Minibinder design against a gammaproteobacterial NYN domain protein

The target was an NYN domain-containing protein from Gammaproteobacteria.

Target sequence: MKTAILIDGAYFIKRFRTLFPEHAADAKRAADLAFRCALLHLRERNKEKHINALYRIFFYDCPPLEKKMHNPISKKCIDFAKSNEAVFRHALHHELRRKRKMALRLGRIGPDVTWGFKPGITERLLKREITIEQLTEDNLIPNFRQKGVDMRIGLDITSIALKETLNKSYAWDKISAACHFR

Starting binder: SRVRFRIDREEDAEGPVDTLTVEFEDGFEETVRLDELEDPEDFGFEPLSPEDWRRLRRIVRDWRRRQ

Here is the predicted structure of the unmutated complex.
Amino acid sequence: MKTAILIDGAYFIKRFRTLFPEHAADAKRAADLAFRCALLHLRERNKEKHINALYRIFFYDCPPLEKKMHNPISKKCIDFAKSNEAVFRHALHHELRRKRKMALRLGRIGPDVTWGFKPGITERLLKREITIEQLTEDNLIPNFRQKGVDMRIGLDITSIALKETLNKSYAWDKISAACHFR
Amino acid sequence: SRVRFRIDREEDAEGPVDTLTVEFEDGFEETVRLDELEDPEDFGFEPLSPEDWRRLRRIVRDWRRRQ
């Protein structure tokens, strides 16, 4: 009997950055932690598990935004391919492709990219803590859709169940366990 | 089915790693290390057409002969 471990990459990265804000740009540490957390989850669920019981760890993510856009307040042209997030995500995916027992599964970014407010800005405007005239370019963030990741995770869980004789449901891990290994 | 296969060599200070990427028609892709494909039929969870399986087996076999 073999186990597949499926990691929601966006959820994992958010949790990683919350728990280790001082390492928020450390792609190698993020990749290492994803691998180690998957192995610890395997041991926790099956105390007699050996490495031979691991089929593969699947990391589901999306490539970073790489579009050139103009900020609607400052009119500045921003090349998101050179952004800190693009640099981090490419480095993370590079590190994950090198890990043993790891598969990287990538969706894609939808074609419609717009500008929106960063988290919390709408509430601050409604509470009148800031005004529209006080908004700066740093209050805005690109808004886009990540296509194919959530649907694909569900399809893959079903496919694994059909391939394995009498297997239990495959482990799904959102890296909530990473909070407990400090 | 019109999948595309790609082999890449990624090098860093820890040495080279060869990977196989399968890109599906909807643009979703999966990348795995070539040295971890013991049986080409163990690639991912999504079934490939018989023709795509033949292409995959040929790619992996040719890569192994060069190792």
């Amino acid at each position: 009997m073999k186990t597949a471990i499926l990691i929601d990459g966006a959820y994992f990265i958010k949790r990683f950055r919350t728990l280790f804000p001082e390492h928020a740009a450390d792609a190698k540490r993020a990749a290492d932690l994803a691998f180690r957390c998957a192995l610890l989850h395997l041991r926790e669920r099956n105390k007699e598990k050996h490495i031979n019981a691991l089929y593969r760890i699947f990391f589901y993510d999306c490539p970073p935004l790489e579009k050139k856009m103009h900020n609607p307040i400052s009119k500045k042209c921003i090349d998101f391919a050179k952004s800190n997030e693009a640099v981090f995500r490419h480095a993370l995916h590079h590190e994950l492709r090198r890990k043993r027992k790891m598969a990287l599964r990538l969706g894609r970014i939808g074609p419609d990219v717009t500008w929106g407010f960063k988290p919390g800005i709408t509430e601050r405007l409604l509470k009148r803590e800031i005004t529209i005239e006080q908004l700066t370019e740093d209050n805005l963030i690109p808004n886009f859709r990540q296509k194919g990741v959530d649907m694909r995770i569900g399809l893959d869980i079903t496919s694994i169940a059909l391939k394995e004789t009498l297997n239990k449901s495959y482990a799904w891990d959102k890296i909530s366990a990473a909070c407990h290994f400090r | 089915s019109r999948v595309r296969f790609r082999i890449d060599r990624e090098e860093d200070a820890e040495g080279p790693v060869d990977t196989l990427t399968v890109e599906f028609e909807d643009g979703f892709e999966e990348t795995v290390r070539l040295d971890e494909l013991e049986d080409p039929e163990d690639f991912g969870f999504e079934p490939l057409s018989p023709e795509d399986w033949r292409r995959l087996r040929r790619i992996v076999r040719d890569w192994r002969r060069r190792q």

All structures and outcomes described here were predicted by computation, and none was checked by experiment.

Trial 1 applied T19E+D35H+F45W to the starting binder. T19 in strand 2 had grazed the target's R97, while loop residue D35 formed a salt bridge with its R100. F45, also in a loop, had packed against target residues Y55, F58, R105, D156 and I160. The variant came out far behind in the prediction. E19 took over binder E10's salt bridge to R97, and neither H35 nor W45 kept a steady contact. Tryptophan may have been too large for the phenylalanine's site.

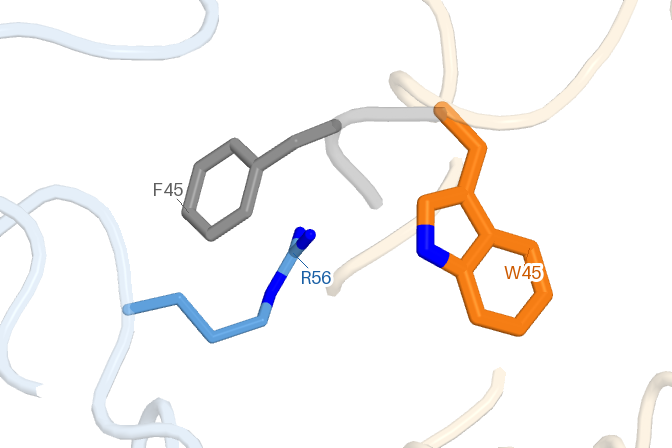
F45W near target R56, with the old binder laid onto the new pose (old side chain gray, new one orange, target residues blue). Throughout, dashed lines are the polar contacts of just the one model drawn; the description keeps to bonds found in a majority of the models.

Trial 2 tested E10T+D35Q+E36W on the starting binder. E10 in strand 1 had hydrogen-bonded to the target's H94 and formed a salt bridge with its R97, and loop residues D35 and E36 had both paired with target R100. These changes were predicted to destabilize the complex greatly. T10 only brushed the target, Q35 lost contact, and W36 merely rested against R100. Removing acids from an arginine-rich surface was the likely cost.

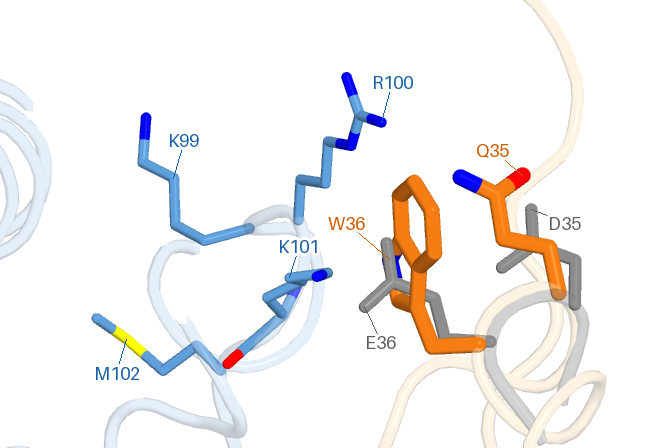
E36W and D35Q with target K99, R100, K101 and M102.

Trial 3 made E29R+V32S in strand 3 of the starting binder. E29 had hydrogen-bonded backbone to backbone with the target's L106, and V32 had packed against its A103. The pair was superior by the score and was carried forward. R29 kept the strand pairing and also lay against L106, while S32 touched the target only lightly. Arginine's long aliphatic stem may have helped cover the leucine, though neither change was tested alone.

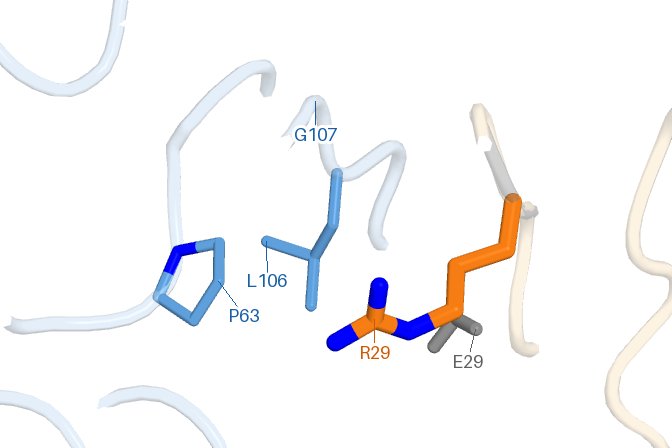
E29R with target P63, L106 and G107.

Trial 4 introduced E14K+F24I into the best design so far. Loop residue E14 had formed a salt bridge with the target's K28, and F24 in strand 2 had skimmed its R105 and R152. The changes were expected to hurt and were dropped. I24 remained peripheral, but K14 placed a positive charge beside K28, which probably turned attraction into repulsion.

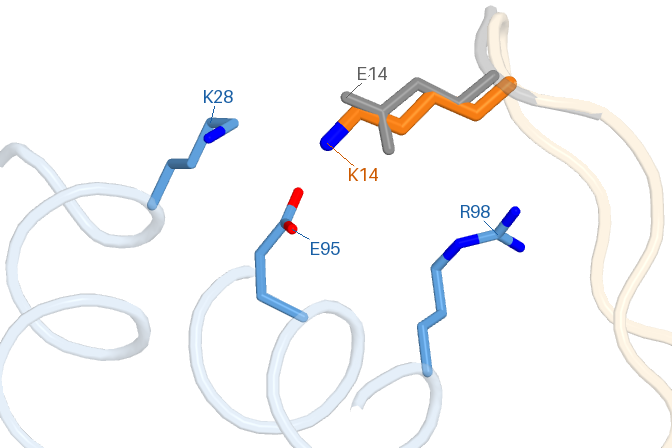
E14K with target K28, E95 and R98.

Trial 5 combined F28E+E36V+E41N. Binder F28, in strand 3, had nestled among the target's Y60, R105, L106, G107, G148 and R152. E36 had touched target R100 and hydrogen-bonded to the K101 backbone, and loop residue E41 had grazed target Y55. The result was far inferior by the score. E28 retained only G148 and V36 lost both partners, although N41 gained a hydrogen bond to target K2. Even with arginines around it, an acid apparently could not replace the ring's broad packing.

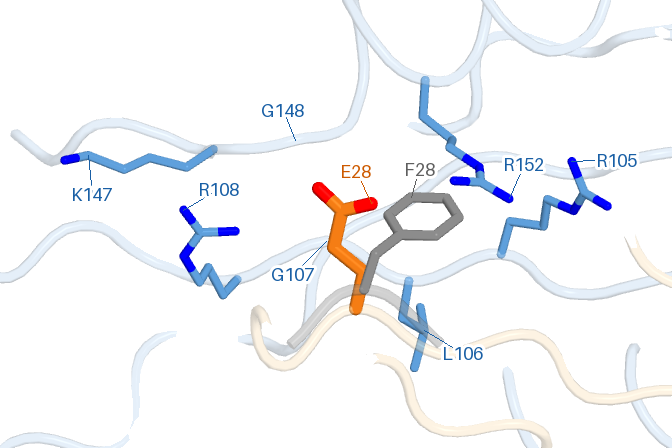
F28E with target R105, L106, G107, R108, G148 and R152.

Trial 6 tried E10D+E46F. E10 had linked the target's H94 and R97, and loop residue E46 had formed salt bridges with its R105 and R152. This design came out behind the best so far in the prediction. D10 kept H94 but switched its salt bridge to target R98, and F46 found no steady partner. Aspartate was perhaps too short to reach R97, and the charge lost at 46 may also have mattered.

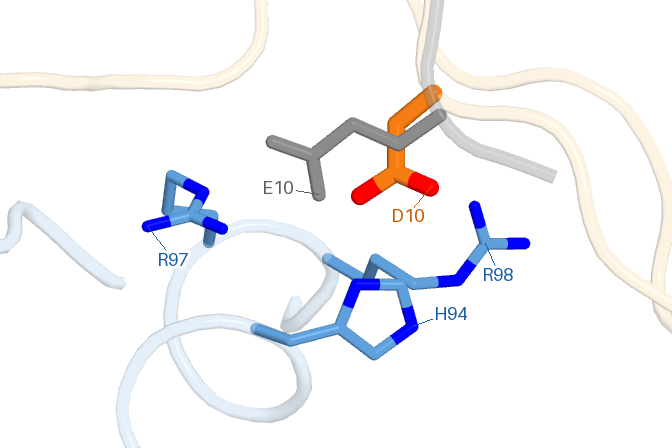
E10D with target H94, R97 and R98.

Trial 7 made E10I+V17I+F28R. E10 had held the target's H94 and R97, V17 in strand 2 had packed against its R98, and F28 had filled the site between its Y60 and R152. The set was predicted to destabilize the complex. I17 behaved like the valine, but I10 offered only packing, and R28 was left against the like-charged R152. Lost polar bonds at 10 and lost aromatic packing at 28 were both plausible causes.

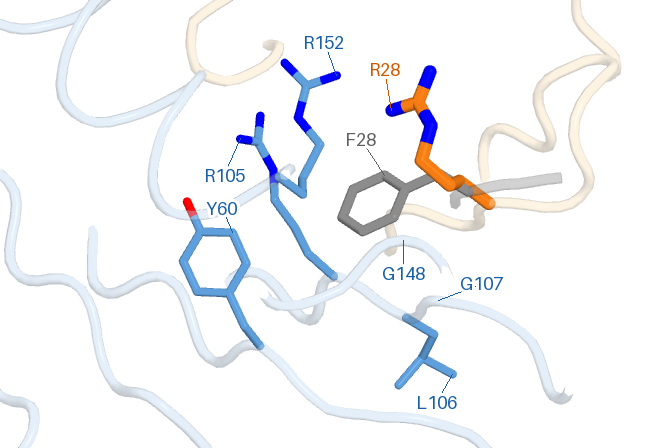
F28R with target Y60, R105, L106, G107, G148 and R152.

Trial 8 tested R33K+E36R+L37F. R33 in strand 3 had hydrogen-bonded to the backbone of target R98 and lain against R100 despite their shared charge. E36 had contacted target R100 and K101, and loop residue L37 had brushed target R56. The changes were expected to hurt badly. K33 packed against R98 without the hydrogen bond, R36 sat beside the positive R56, and F37 made no lasting contact. The lost bonds and added repulsion probably compounded each other.

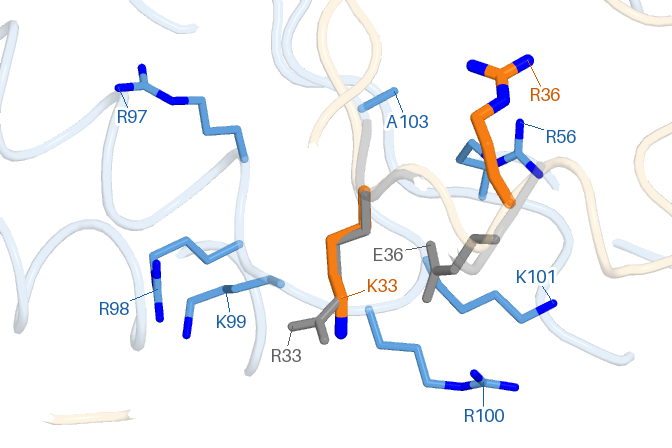
R33K and E36R with target R56, R97, R98, K99, R100 and K101.

Trial 9 introduced E30Q+E38R+D39S. E30 in strand 3 had packed against the target's A103 and R105 and formed a salt bridge with the latter, while loop residues E38 and D39 had no steady target contact. The variant came out ahead in the prediction and became the best design so far. Q30 kept the packing and hydrogen-bonded to R105, and R38 and S39 stayed off the target. Binder S32 settled against A103, but E46 lost its salt bridges. These contacts did not clearly explain the gain.

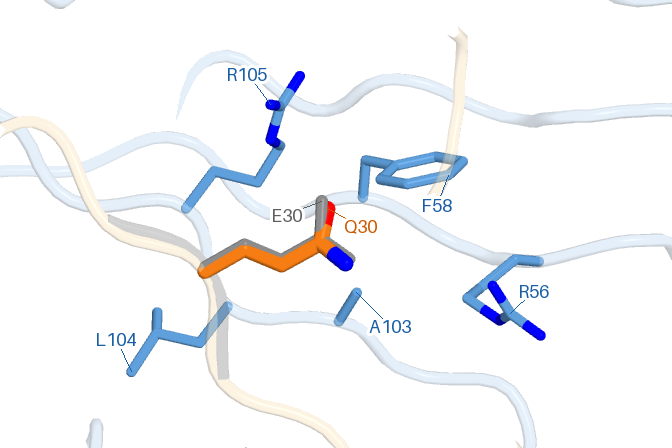
E30Q with target R56, F58, A103, L104 and R105.

Trial 10 applied R29K+Q30T+R33P to that design. R29 had covered the target's L106, Q30 had contacted its A103 and R105, and R33 had bonded to its R98 backbone. By the score, the variant was inferior. K29 kept only the backbone pairing, T30 held R105 but lost A103, and P33 barely reached the target. Each side chain gave up something, so the cost may have been shared.

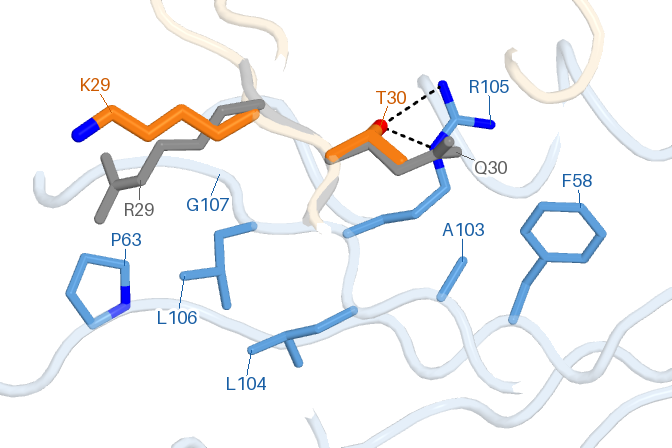
Q30T and R29K with target F58, A103, L104, R105 and L106.

Trial 11 made T31W+R33W in strand 3. T31 had paired backbone to backbone with the target's L104 and packed against its R97, and R33 had engaged its R98 and R100. A large destabilization of the complex was predicted. The binder shifted, leaving W31 without steady contact and W33 just grazing R100. The two bulky rings together may have been incompatible with the strand pairing.

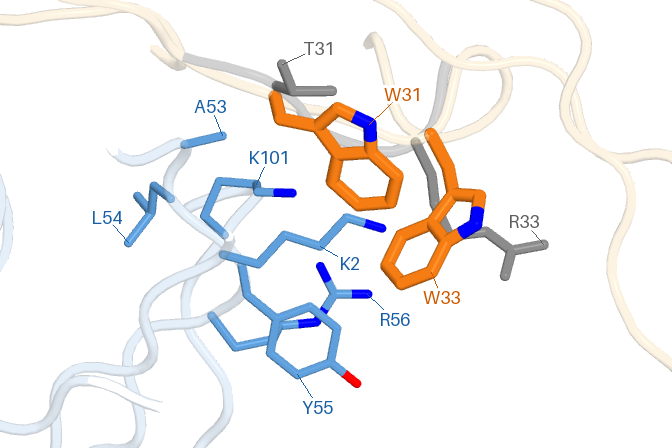
T31W and R33W near target K2, Y55, R56 and K101, with the old binder laid onto the new pose.

Trial 12 tested R29T+R33P, replacing the arginines that lay against the target's L106 and R100. The pair came out behind in the prediction. T29 preserved the backbone bond to L106 without the packing, and P33 rested on target R98 and K99. Proline cannot donate a hydrogen bond, so losing the link to the R98 backbone was a likely contributor.

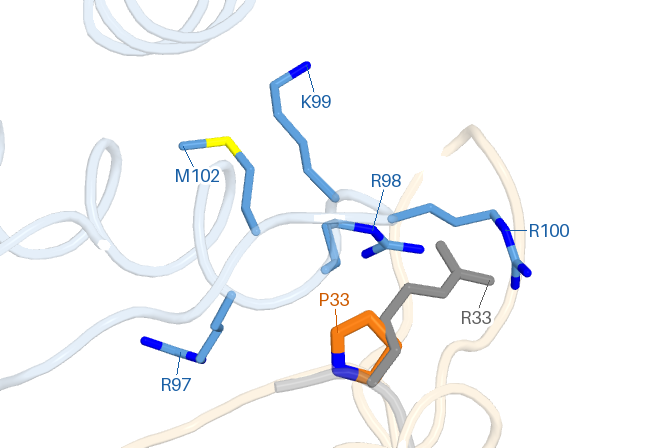
R33P with target R97, R98, K99, R100 and M102.

Trial 13 combined Q30V+T31S+E36D. Q30 had contacted the target's A103 and R105, T31 its R97 and L104, and E36 its R100 and K101. The combination was expected to hurt. S31 and D36 preserved their predecessors' contacts, and D36 added a salt bridge to R100. V30 lost both A103 and the hydrogen bond to R105, making it the most likely source of the decline.

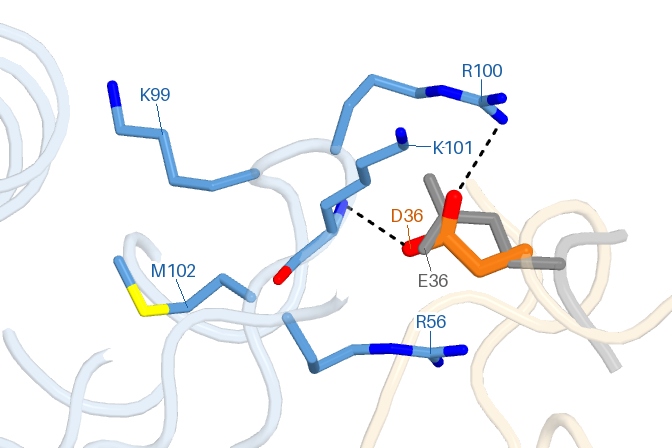
E36D with target R56, K99, R100, K101 and M102.

Trial 14 tried Q30E+T31Y+F43K. Q30 had hydrogen-bonded to the target's R105, T31 had paired with its L104, and loop residue F43 had skimmed its Y55 and R56. The variant was about level by the score, and the best design so far was retained. E30 restored the salt bridge, Y31 kept the pairing while packing against target R97, L104 and L106, and K43 made no steady contact. Lost packing at binder F28, R29 and S32 may have offset the gains.

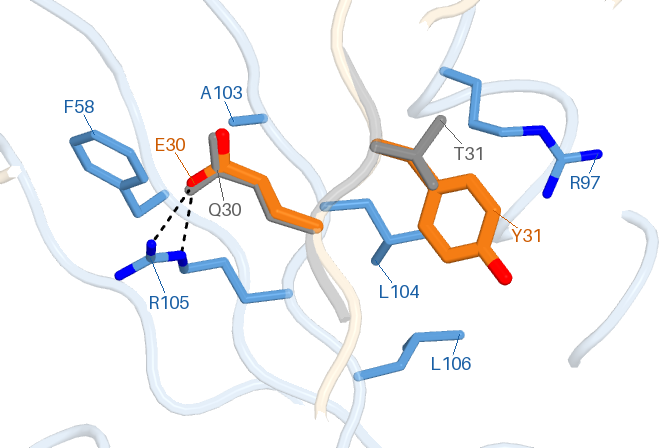
T31Y and Q30E with target F58, R97, A103, L104, R105 and L106.

Trial 15 introduced T31F+R33E. T31 had lain against the target's R97 and L104, and R33 against its R100 while bonding to the R98 backbone. The design fell far behind in the prediction. It could not be placed on the target with confidence, so no new contacts could be assigned. Since tyrosine had been tolerated at 31, suspicion fell more on the loss of R33, even to an acid that might have seemed suited to R100.

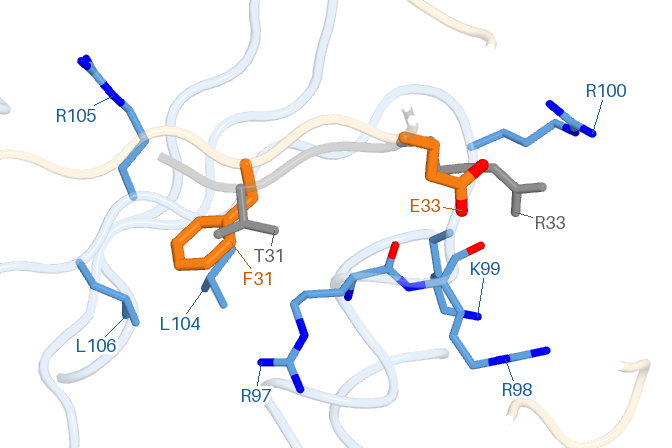
T31F and R33E near target R97, R98, R100 and L104, with the variant laid onto the earlier design's pose.

Trial 16 made E11Q+Q30I. E11 in strand 1 had only brushed the target's R98, and Q30 had packed against its A103 and hydrogen-bonded to its R105. These changes were predicted to destabilize the complex severely. Q11 stayed marginal, and I30 gained packing against target F58 but lost the hydrogen bond, while binder F28 slipped off target Y60. As with threonine and valine, a beta-branched side chain seemed to suit position 30 poorly, though the contacts only partly explained so large a drop.

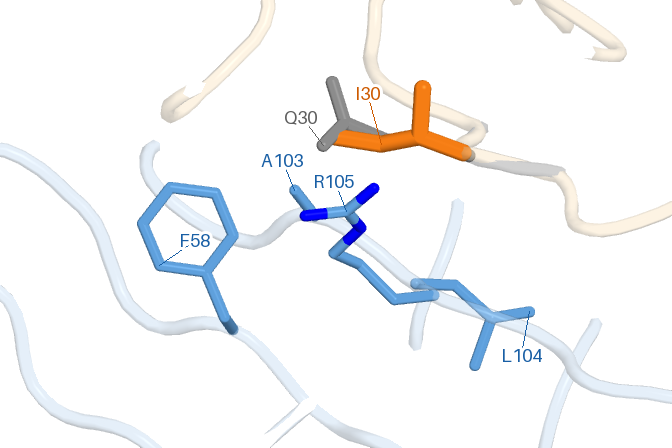
Q30I with target F58, A103, L104 and R105.

The best design overall came from trial 9 and carried E29R+E30Q+V32S+E38R+D39S. It was far superior to the start by the score, with a confidently predicted interface.

Final binder: SRVRFRIDREEDAEGPVDTLTVEFEDGFRQTSRLDELRSPEDFGFEPLSPEDWRRLRRIVRDWRRRQ

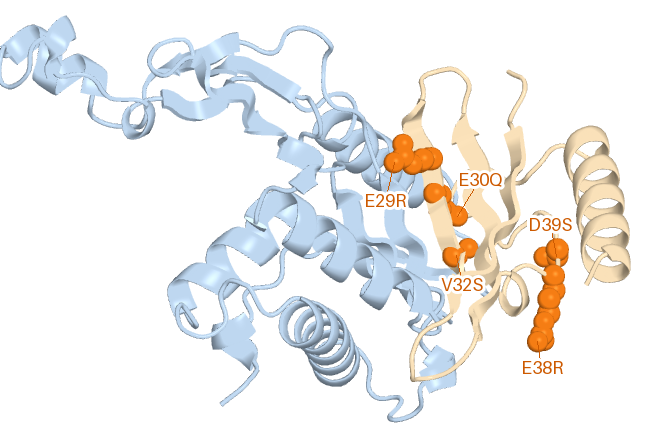
The whole final complex, with the target pale blue, the binder pale orange and side chains that differ from the start as orange spheres.

The predictions favored a binder whose third strand paired with the target's L104 and L106 through the backbones of positions 31 and 29. Along that strand they favored phenylalanine at 28, arginine at 29 to cover L106, glutamine or glutamate at 30 to bond with R105, and arginine at 33 to reach the R98 backbone. Threonine or tyrosine was accommodated at 31, and serine at 32. Binder F45 supplied a second aromatic anchor, ending up against the target's A4, L6, F58, D156, I160 and Y170.

Around this core, the predictions favored acids facing particular target residues: binder E10 at H94 and R97, D12 at R98, E14 at K28, and D35 and E36 at R100. Negative charge was not needed everywhere, since the best design shed it at 29, 30, 38 and 39. Most changes were tested in groups, so individual roles remained inferences, but the patterns to avoid were charged residues at 28, tryptophan at 45, beta-branched residues at 30, positive charges at 14 or 36, and replacements of E10 or R33.